A helical minibinder against a Flavobacteriales four-helix bundle protein

A phenylalanine on a helix of the target, a four-helix bundle protein from Flavobacteriales, marked one end of a site otherwise rich in charged residues. All structures and changes in binding reported here were predicted, not measured.

Target: MVLSKKGCNLLLMPLYIENVRRAIHSMLNDVVEQSFAHVLAYPVDDESAHRLIKKANKSLKRIVLQAKQDNLIQDENLKQAALRNCVKQAQRTSLELLSELQVLRRNQLTLKQ

Starting binder, 73 residues: VLSFYIKYRKEQLEDYKEELEEYKEDLKELKSEEGGDEERKIRIERVEDEIEYLERIIQRIKEEIKEIKEIEE

Co-folded model of the target and the binder:
């Protein structure tokens, strides 16, 4: 039974390790670049931004390692589920870190007002 | 602050270079095998595309580091 429908590209394409690693790297770069931009605007948050960048790098490198291990799974259905879970975990981590950054940004705007 | 960001970008460069070498090894193995069927040709193209992507992002990060150092005067 196929759950895919016309217009749902994610259901039509299997994940390859190359796509997973690229997606995770893109999310890491997004967190790093936004944290850096924040420090340029609000240098007092230097340590908080560095911590966010460090967390992002550590967490997403761990997820890449997990994806490389999951790519060795022989059962194709289990492998696909595991790889999709790695992407979802990376998305969740990235969004959590960006949310922390947004809190820092709002606090700085309030303090300067 | 800028020195910390540069440090992390340099660390990321090393990680990307290792990944690039892994894909280059994969490509070498794929090209050395007999068979040459369509599935292998597609896999070769996919790995080649990823190598190009990694080379571009490595170059982009190097340029970013250079630009940041110029801002520090």
């Amino acid at each position: 039974m196929v759950l895919s429908k016309k217009g749902c590209n994610l259901l039509l394409m299997p994940l390859y390790i190359e796509n997973v690693r690229r997606a995770i790297h893109s999310m890491l770069n997004d967190v790093v670049e936004q944290s850096f931009a924040h420090v340029l605007a609000y240098p007092v948050d230097d340590e908080s931004a560095h911590r966010l960048i460090k967390k992002a790098n550590k967490s997403l490198k761990r997820i890449v390692l997990q994806a490389k291990q999951d790519n060795l799974i022989q059962d194709e259905n289990l492998k696909q589920a595991a790889l999709r879970n790695c992407v979802k975990q990376a998305q969740r981590t990235s969004l959590e870190l960006l949310s922390e950054l947004q809190v820092l940004r709002r606090n700085q705007l309030t303090l300067k007002q | 602050v800028l020195s910390f960001y540069i440090k992390y970008r340099k660390e990321q460069l090393e990680d990307y270079k290792e990944e690039l070498e892994e894909y280059k090894e994969d490509l070498k193995e794929l090209k050395s095998e007999e068979g040459g069927d369509e599935e292998r040709k597609i896999r070769i193209e996919r790995v080649e595309d990823e190598i190009e992507y990694l080379e571009r992002i490595i170059q982009r990060i190097k340029e970013e580091i250079k630009e940041i150092k110029e801002i520090e005067e």

Replaced residues belonged to the binder, and the partners they contacted to the target.

The first design changed Gln12 to Lys in helix 1 and Glu63 to Gly in helix 2. Gln12 had grazed Leu28 and Asn29, while Glu63 had no lasting contact. In terms of predicted binding, this improved on the start, and both replacements were kept. Lys12 hydrogen-bonded to Asn29, a possible source of the gain, although binder Arg9 lost its bond to that residue.

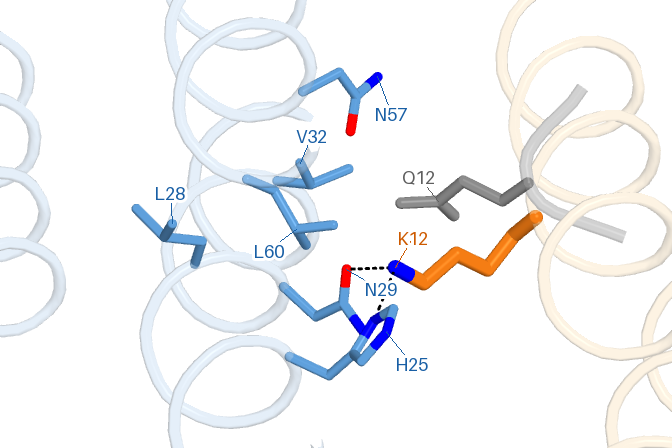
Gln12 to Lys near target Leu28 and Asn29, with the old side chain gray, the new one orange and target residues blue. In every panel, a dashed line is a polar contact in that particular model; only those that persist from model to model count as bonds in the text.

Next came Phe4 to Leu and Tyr23 to Asn, both in helix 1. Phe4 had rested against Phe36, His50 and Ile53, and Tyr23 against Glu18. For this pair, predicted binding was lower. Leu4 retained only His50, and the short Asn23 made no stable contact, which may have loosened its end of the interface.

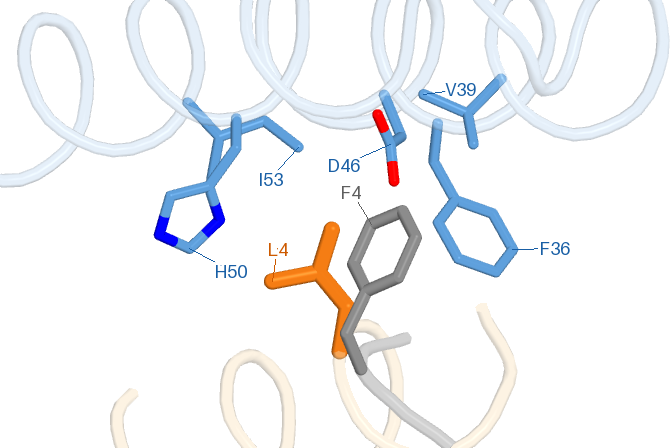
Phe4 to Leu with target Phe36, His50 and Ile53.

Arg9 to Val and Lys12 to Leu replaced a residue salt-bridged to Glu33 and one hydrogen-bonded to Asn29. Modelled binding afterwards was worse than that of the best design so far. Val9 lost contact and Leu12 only brushed the target, suggesting that hydrocarbon side chains substituted poorly for these polar links.

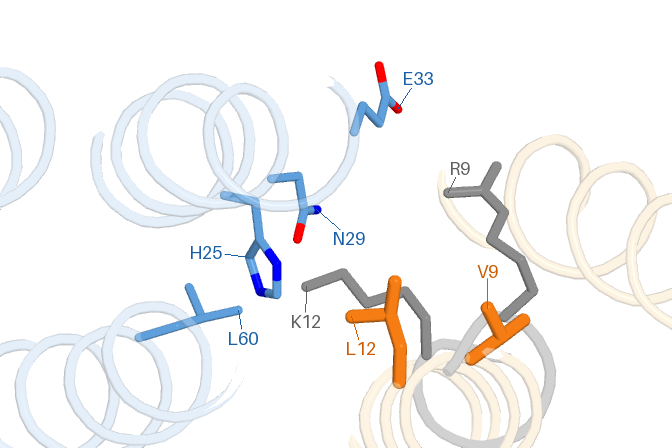
Arg9 to Val and Lys12 to Leu with target Asn29 and Glu33.

Tyr8 to Arg in helix 1 was combined with Val47 to Glu in helix 2. Tyr8 had packed against Phe36, His50 and Ile53, whereas Val47 had scarcely reached Glu18. In silico, affinity declined sharply, and no reliable pose emerged. Charge in a largely nonpolar patch, or repulsion from target Glu18, could have been responsible.

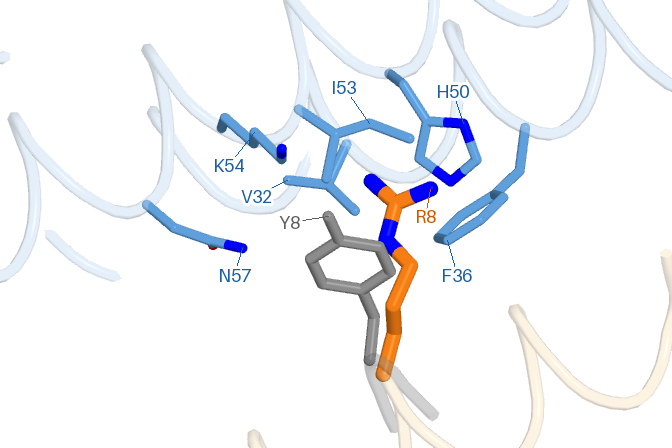
Tyr8 to Arg, laid onto the earlier pose, with target Phe36, His50 and Ile53.

Tyr5 to His and Asp15 to Asn followed in helix 1. Tyr5 had hydrogen-bonded to Glu33 and leaned on Phe36, while Asp15 had lightly touched Lys61. The variant was predicted to lose much of its affinity and could not be placed confidently. The smaller, more polar histidine may have covered Phe36 poorly.

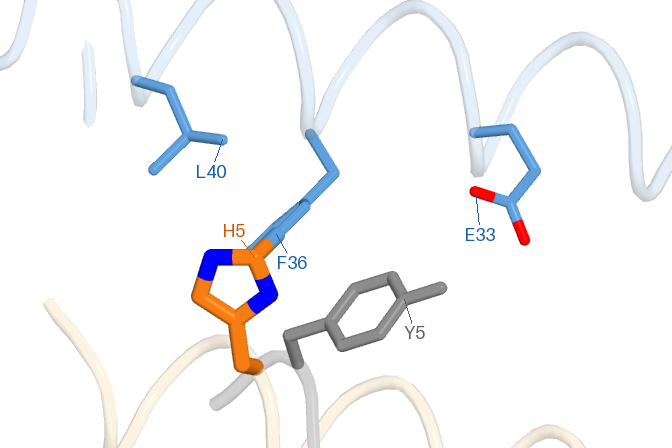
Tyr5 to His with target Glu33, Phe36 and Leu40.

Phe4 to Tyr was paired with Glu19 to Gly in helix 1. Phe4 had contacted Phe36, His50 and Ile53, and Glu19 had formed a salt bridge with Arg21 and a hydrogen bond with His25. In predicted binding, this was a step backward. Tyr4 kept all three partners, so the likelier cause was glycine, which gave up both bonds and tends to destabilize helices.

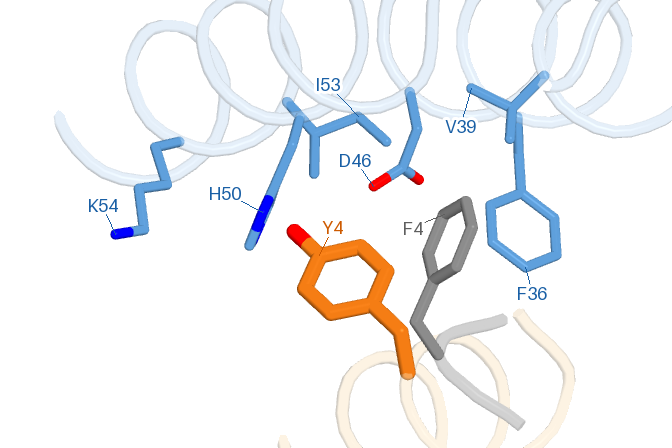
Phe4 to Tyr with target Phe36, His50 and Ile53.

Another design carried Val1 to Asn, in the terminal loop, and Tyr8 to Trp. Val1 had lain against Val39 and Leu40, and Tyr8 against Phe36, His50 and Ile53. Computed binding was higher, and both replacements were carried forward. Asn1 merely grazed Asp46, while Trp8 packed against Val32, Glu33 and Ile53, suggesting that the broad indole suited this surface.

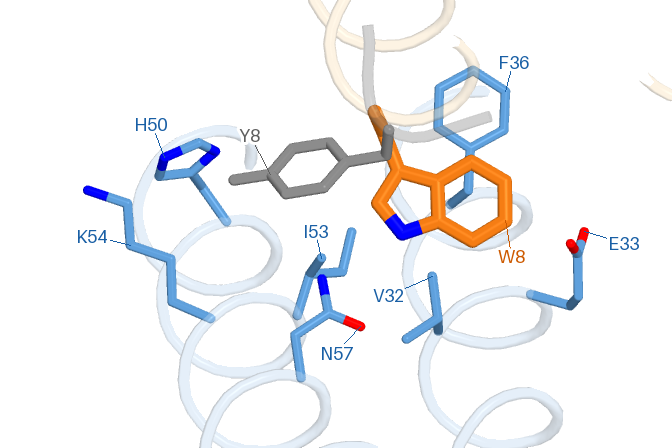
Tyr8 to Trp with target Val32, Glu33, Phe36 and Ile53.

Tyr5 to Trp and Lys12 to Met replaced residues that had, respectively, touched Phe36 and hydrogen-bonded to Asn29 and Asn57. Predicted binding was on par with the best design so far, which was retained. Trp5 spread across a patch including Val32, Phe36, Val39 and Ile53 and hydrogen-bonded to Asp46. Met12 lost lysine's bonds, so the effects may have cancelled.

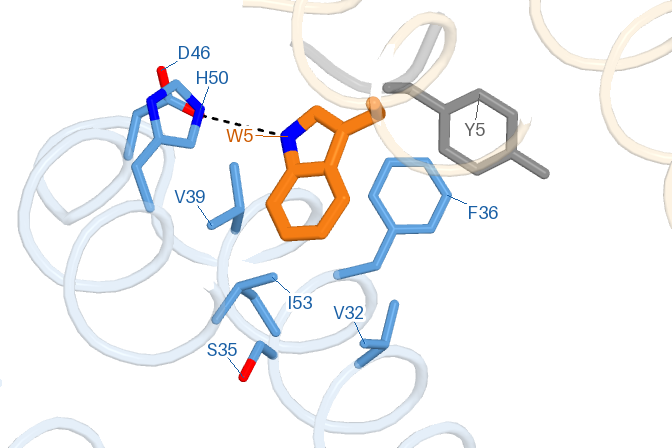
Tyr5 to Trp with target Val32, Phe36, Val39, Asp46 and Ile53.

Tyr16 to His and Glu19 to Met were then made in helix 1. Tyr16 had packed against His25 and hydrogen-bonded to Asn29, while Glu19 had bonded to Arg21 and His25. In silico, affinity improved, and this became the best design so far. His16 made only glancing contact, but Met19 lay against Arg21 and His25. Nonpolar packing there may have outweighed the lost bonds.

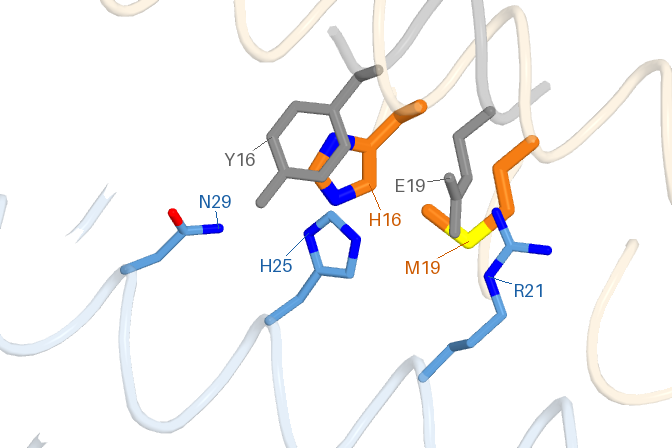
Tyr16 to His and Glu19 to Met with target Arg21, His25 and Asn29.

Glu11 to Asn and Glu22 to Arg altered two helix 1 residues, the former salt-bridged to Lys61 and the latter to Arg21 and Lys68. The variant was expected to lose affinity heavily and had no dependable pose. Both acids were gone, and the new arginine would probably have been repelled by the glutamate's former partners.

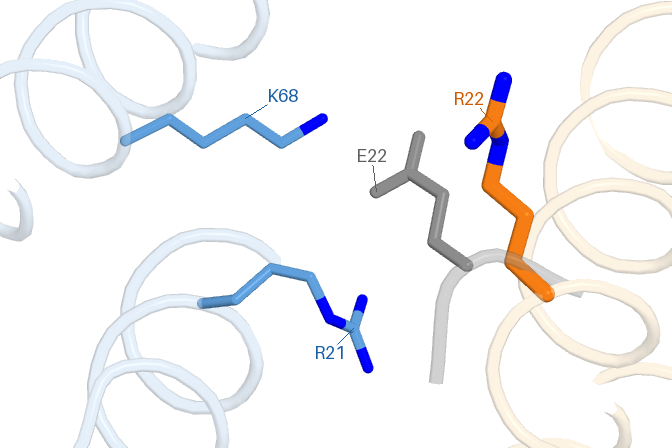
Glu22 to Arg with target Arg21 and Lys68.

In helix 2, Glu50 to Tyr accompanied Tyr53 to Met. Both original residues had packed against Arg22, with Glu50 also salt-bridging to it and touching Glu18. In predicted binding, this was neither a gain nor a loss, and it was not adopted. The packing persisted, and a hydrogen bond from Tyr50 to Asn19 perhaps offset the missing salt bridge.

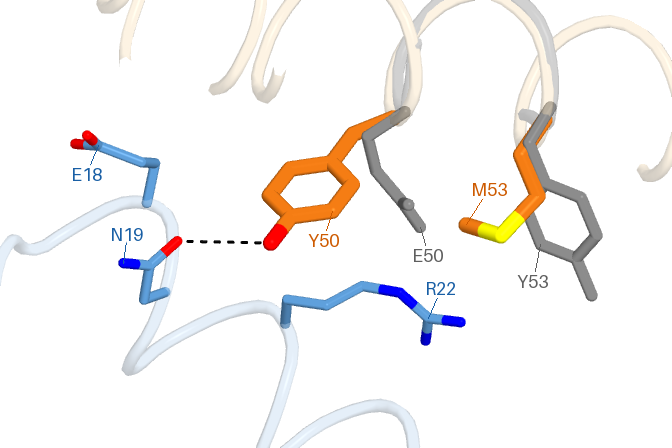
Glu50 to Tyr and Tyr53 to Met, with the old binder laid onto the new pose, beside target Glu18, Asn19 and Arg22.

Tyr23 to Arg and Glu50 to Val replaced two residues that had rested on Glu18, with Glu50 also engaging Arg22. For this design, predicted binding was far lower, with no trustworthy pose. Valine was possibly too short to cover these partners, and the new arginine brought positive charge near target Arg21.

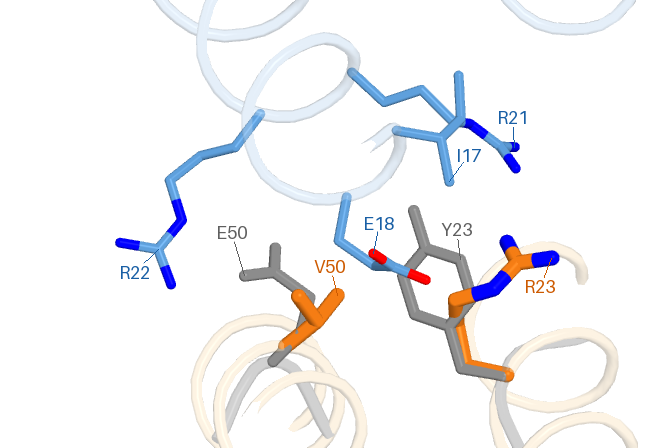
Tyr23 to Arg and Glu50 to Val, laid onto the earlier pose, with target Glu18, Arg21 and Arg22.

Phe4 to Ala was tested with Arg43 to Lys in helix 2. Phe4 had contacted Phe36, His50 and Ile53, and Arg43 had formed a salt bridge with Glu18. Modelled binding was much worse than that of the best design so far. Neither new residue held a contact, and the shorter lysine may have been unable to maintain the bridge.

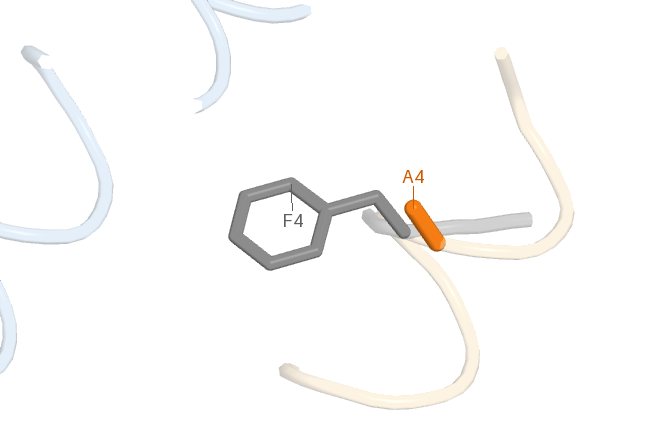
Phe4 to Ala, with the old binder laid onto the new pose and no target residue close enough to draw.

Val47 to Ser and Glu50 to Lys came next. Val47 had skimmed Glu18, while Glu50 had touched Glu18 and paired with Arg22. In silico, affinity fell steeply, leaving the pose uncertain. Lysine facing target Arg22 plausibly turned attraction into repulsion.

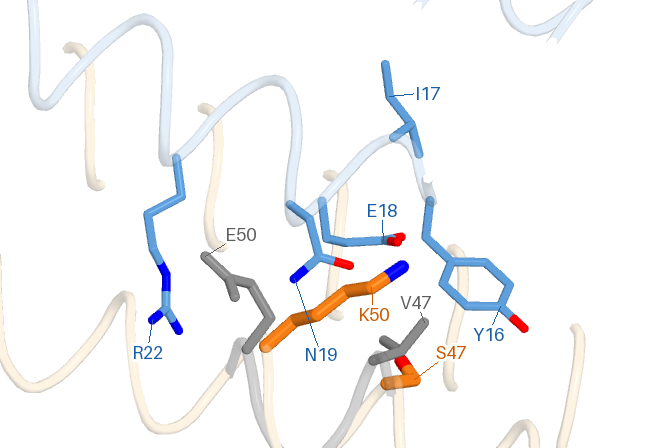
Val47 to Ser and Glu50 to Lys, laid onto the earlier pose, with target Glu18 and Arg22.

Phe4 to Ala was tried again, now with Arg9 to Lys. Phe4 had lain against Phe36, His50 and Ile53, and Arg9 had salt-bridged to Glu33. The variant was predicted to gain affinity, and both replacements were kept. Ala4 touched Phe36 and Lys9 preserved the bridge, while binder Leu2 gained packing against Leu40 and binder Arg46 a salt bridge with Glu18. The binder may have settled differently. Position 4 evidently needed no ring, casting suspicion on Arg43 to Lys for the earlier loss.

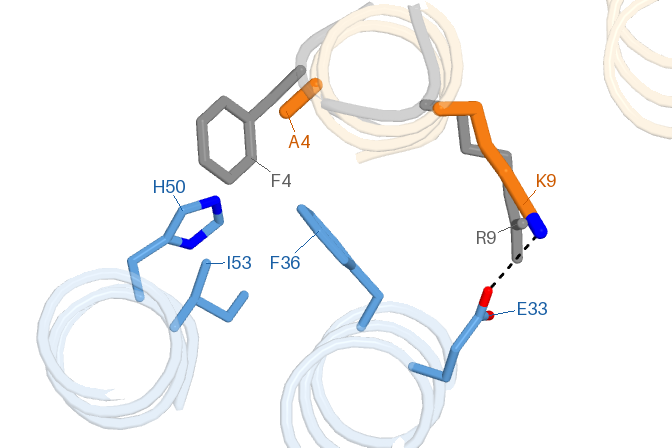
Phe4 to Ala and Arg9 to Lys with target Glu33 and Phe36.

Glu22 to Ala was combined with Tyr53 to Phe. Glu22 had bridged Arg21 and Lys68, and Tyr53 had packed against Arg22. In terms of predicted binding, this was a large step backward. Phe53 kept its packing while Ala22 lost contact, pointing to the missing salt bridges.

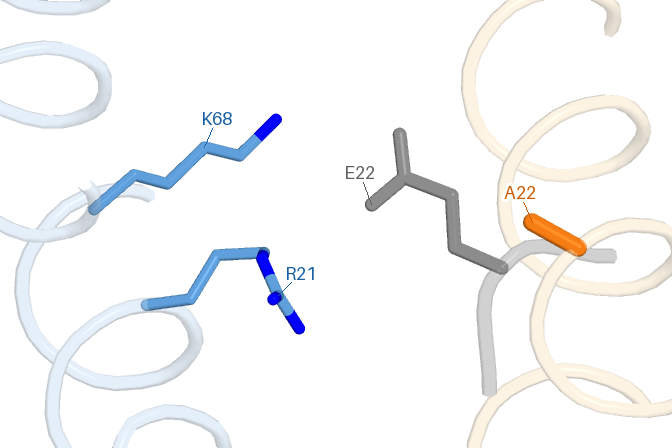
Glu22 to Ala with target Arg21 and Lys68.

The best design overall carried Val1 to Asn, Phe4 to Ala, Tyr8 to Trp, Arg9 to Lys, Gln12 to Lys, Tyr16 to His, Glu19 to Met and Glu63 to Gly. Its predicted binding was far better than that of the start, and its interface was modelled with confidence.

Final binder: NLSAYIKWKKEKLEDHKEMLEEYKEDLKELKSEEGGDEERKIRIERVEDEIEYLERIIQRIKGEIKEIKEIEE

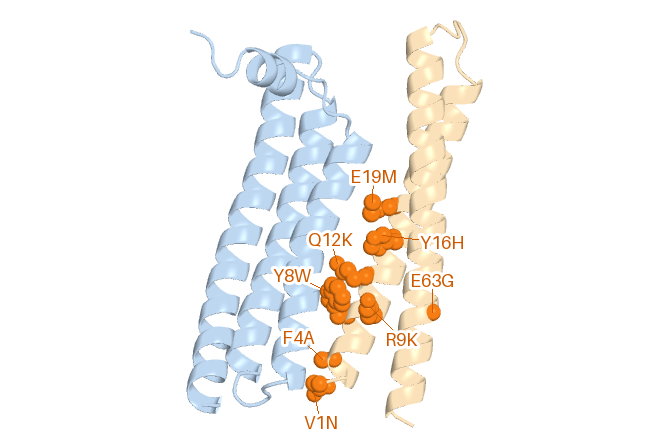
The final complex, with the target pale blue, the binder pale orange and side chains that differ from the start as orange spheres.

Because replacements came in pairs, individual preferences remained inferences. Around target Val32 and Phe36, the predictions favored large aromatics at binder positions 5 and 8, with alanine sufficient at 4. They favored a positive residue at 9 facing Glu33, methionine at 19 against Arg21 and His25, and glutamate at 22 between Arg21 and Lys68. Around target Glu18 and Arg22, they favored binder Tyr23, Arg43 and Arg46, glutamate or tyrosine at 50, and a bulky side chain at 53. They disfavored histidine at 5, arginine at 8, valine at 9, glycine at 19, loss of the acid at 22, loss of the ring at 23, and valine or lysine at 50.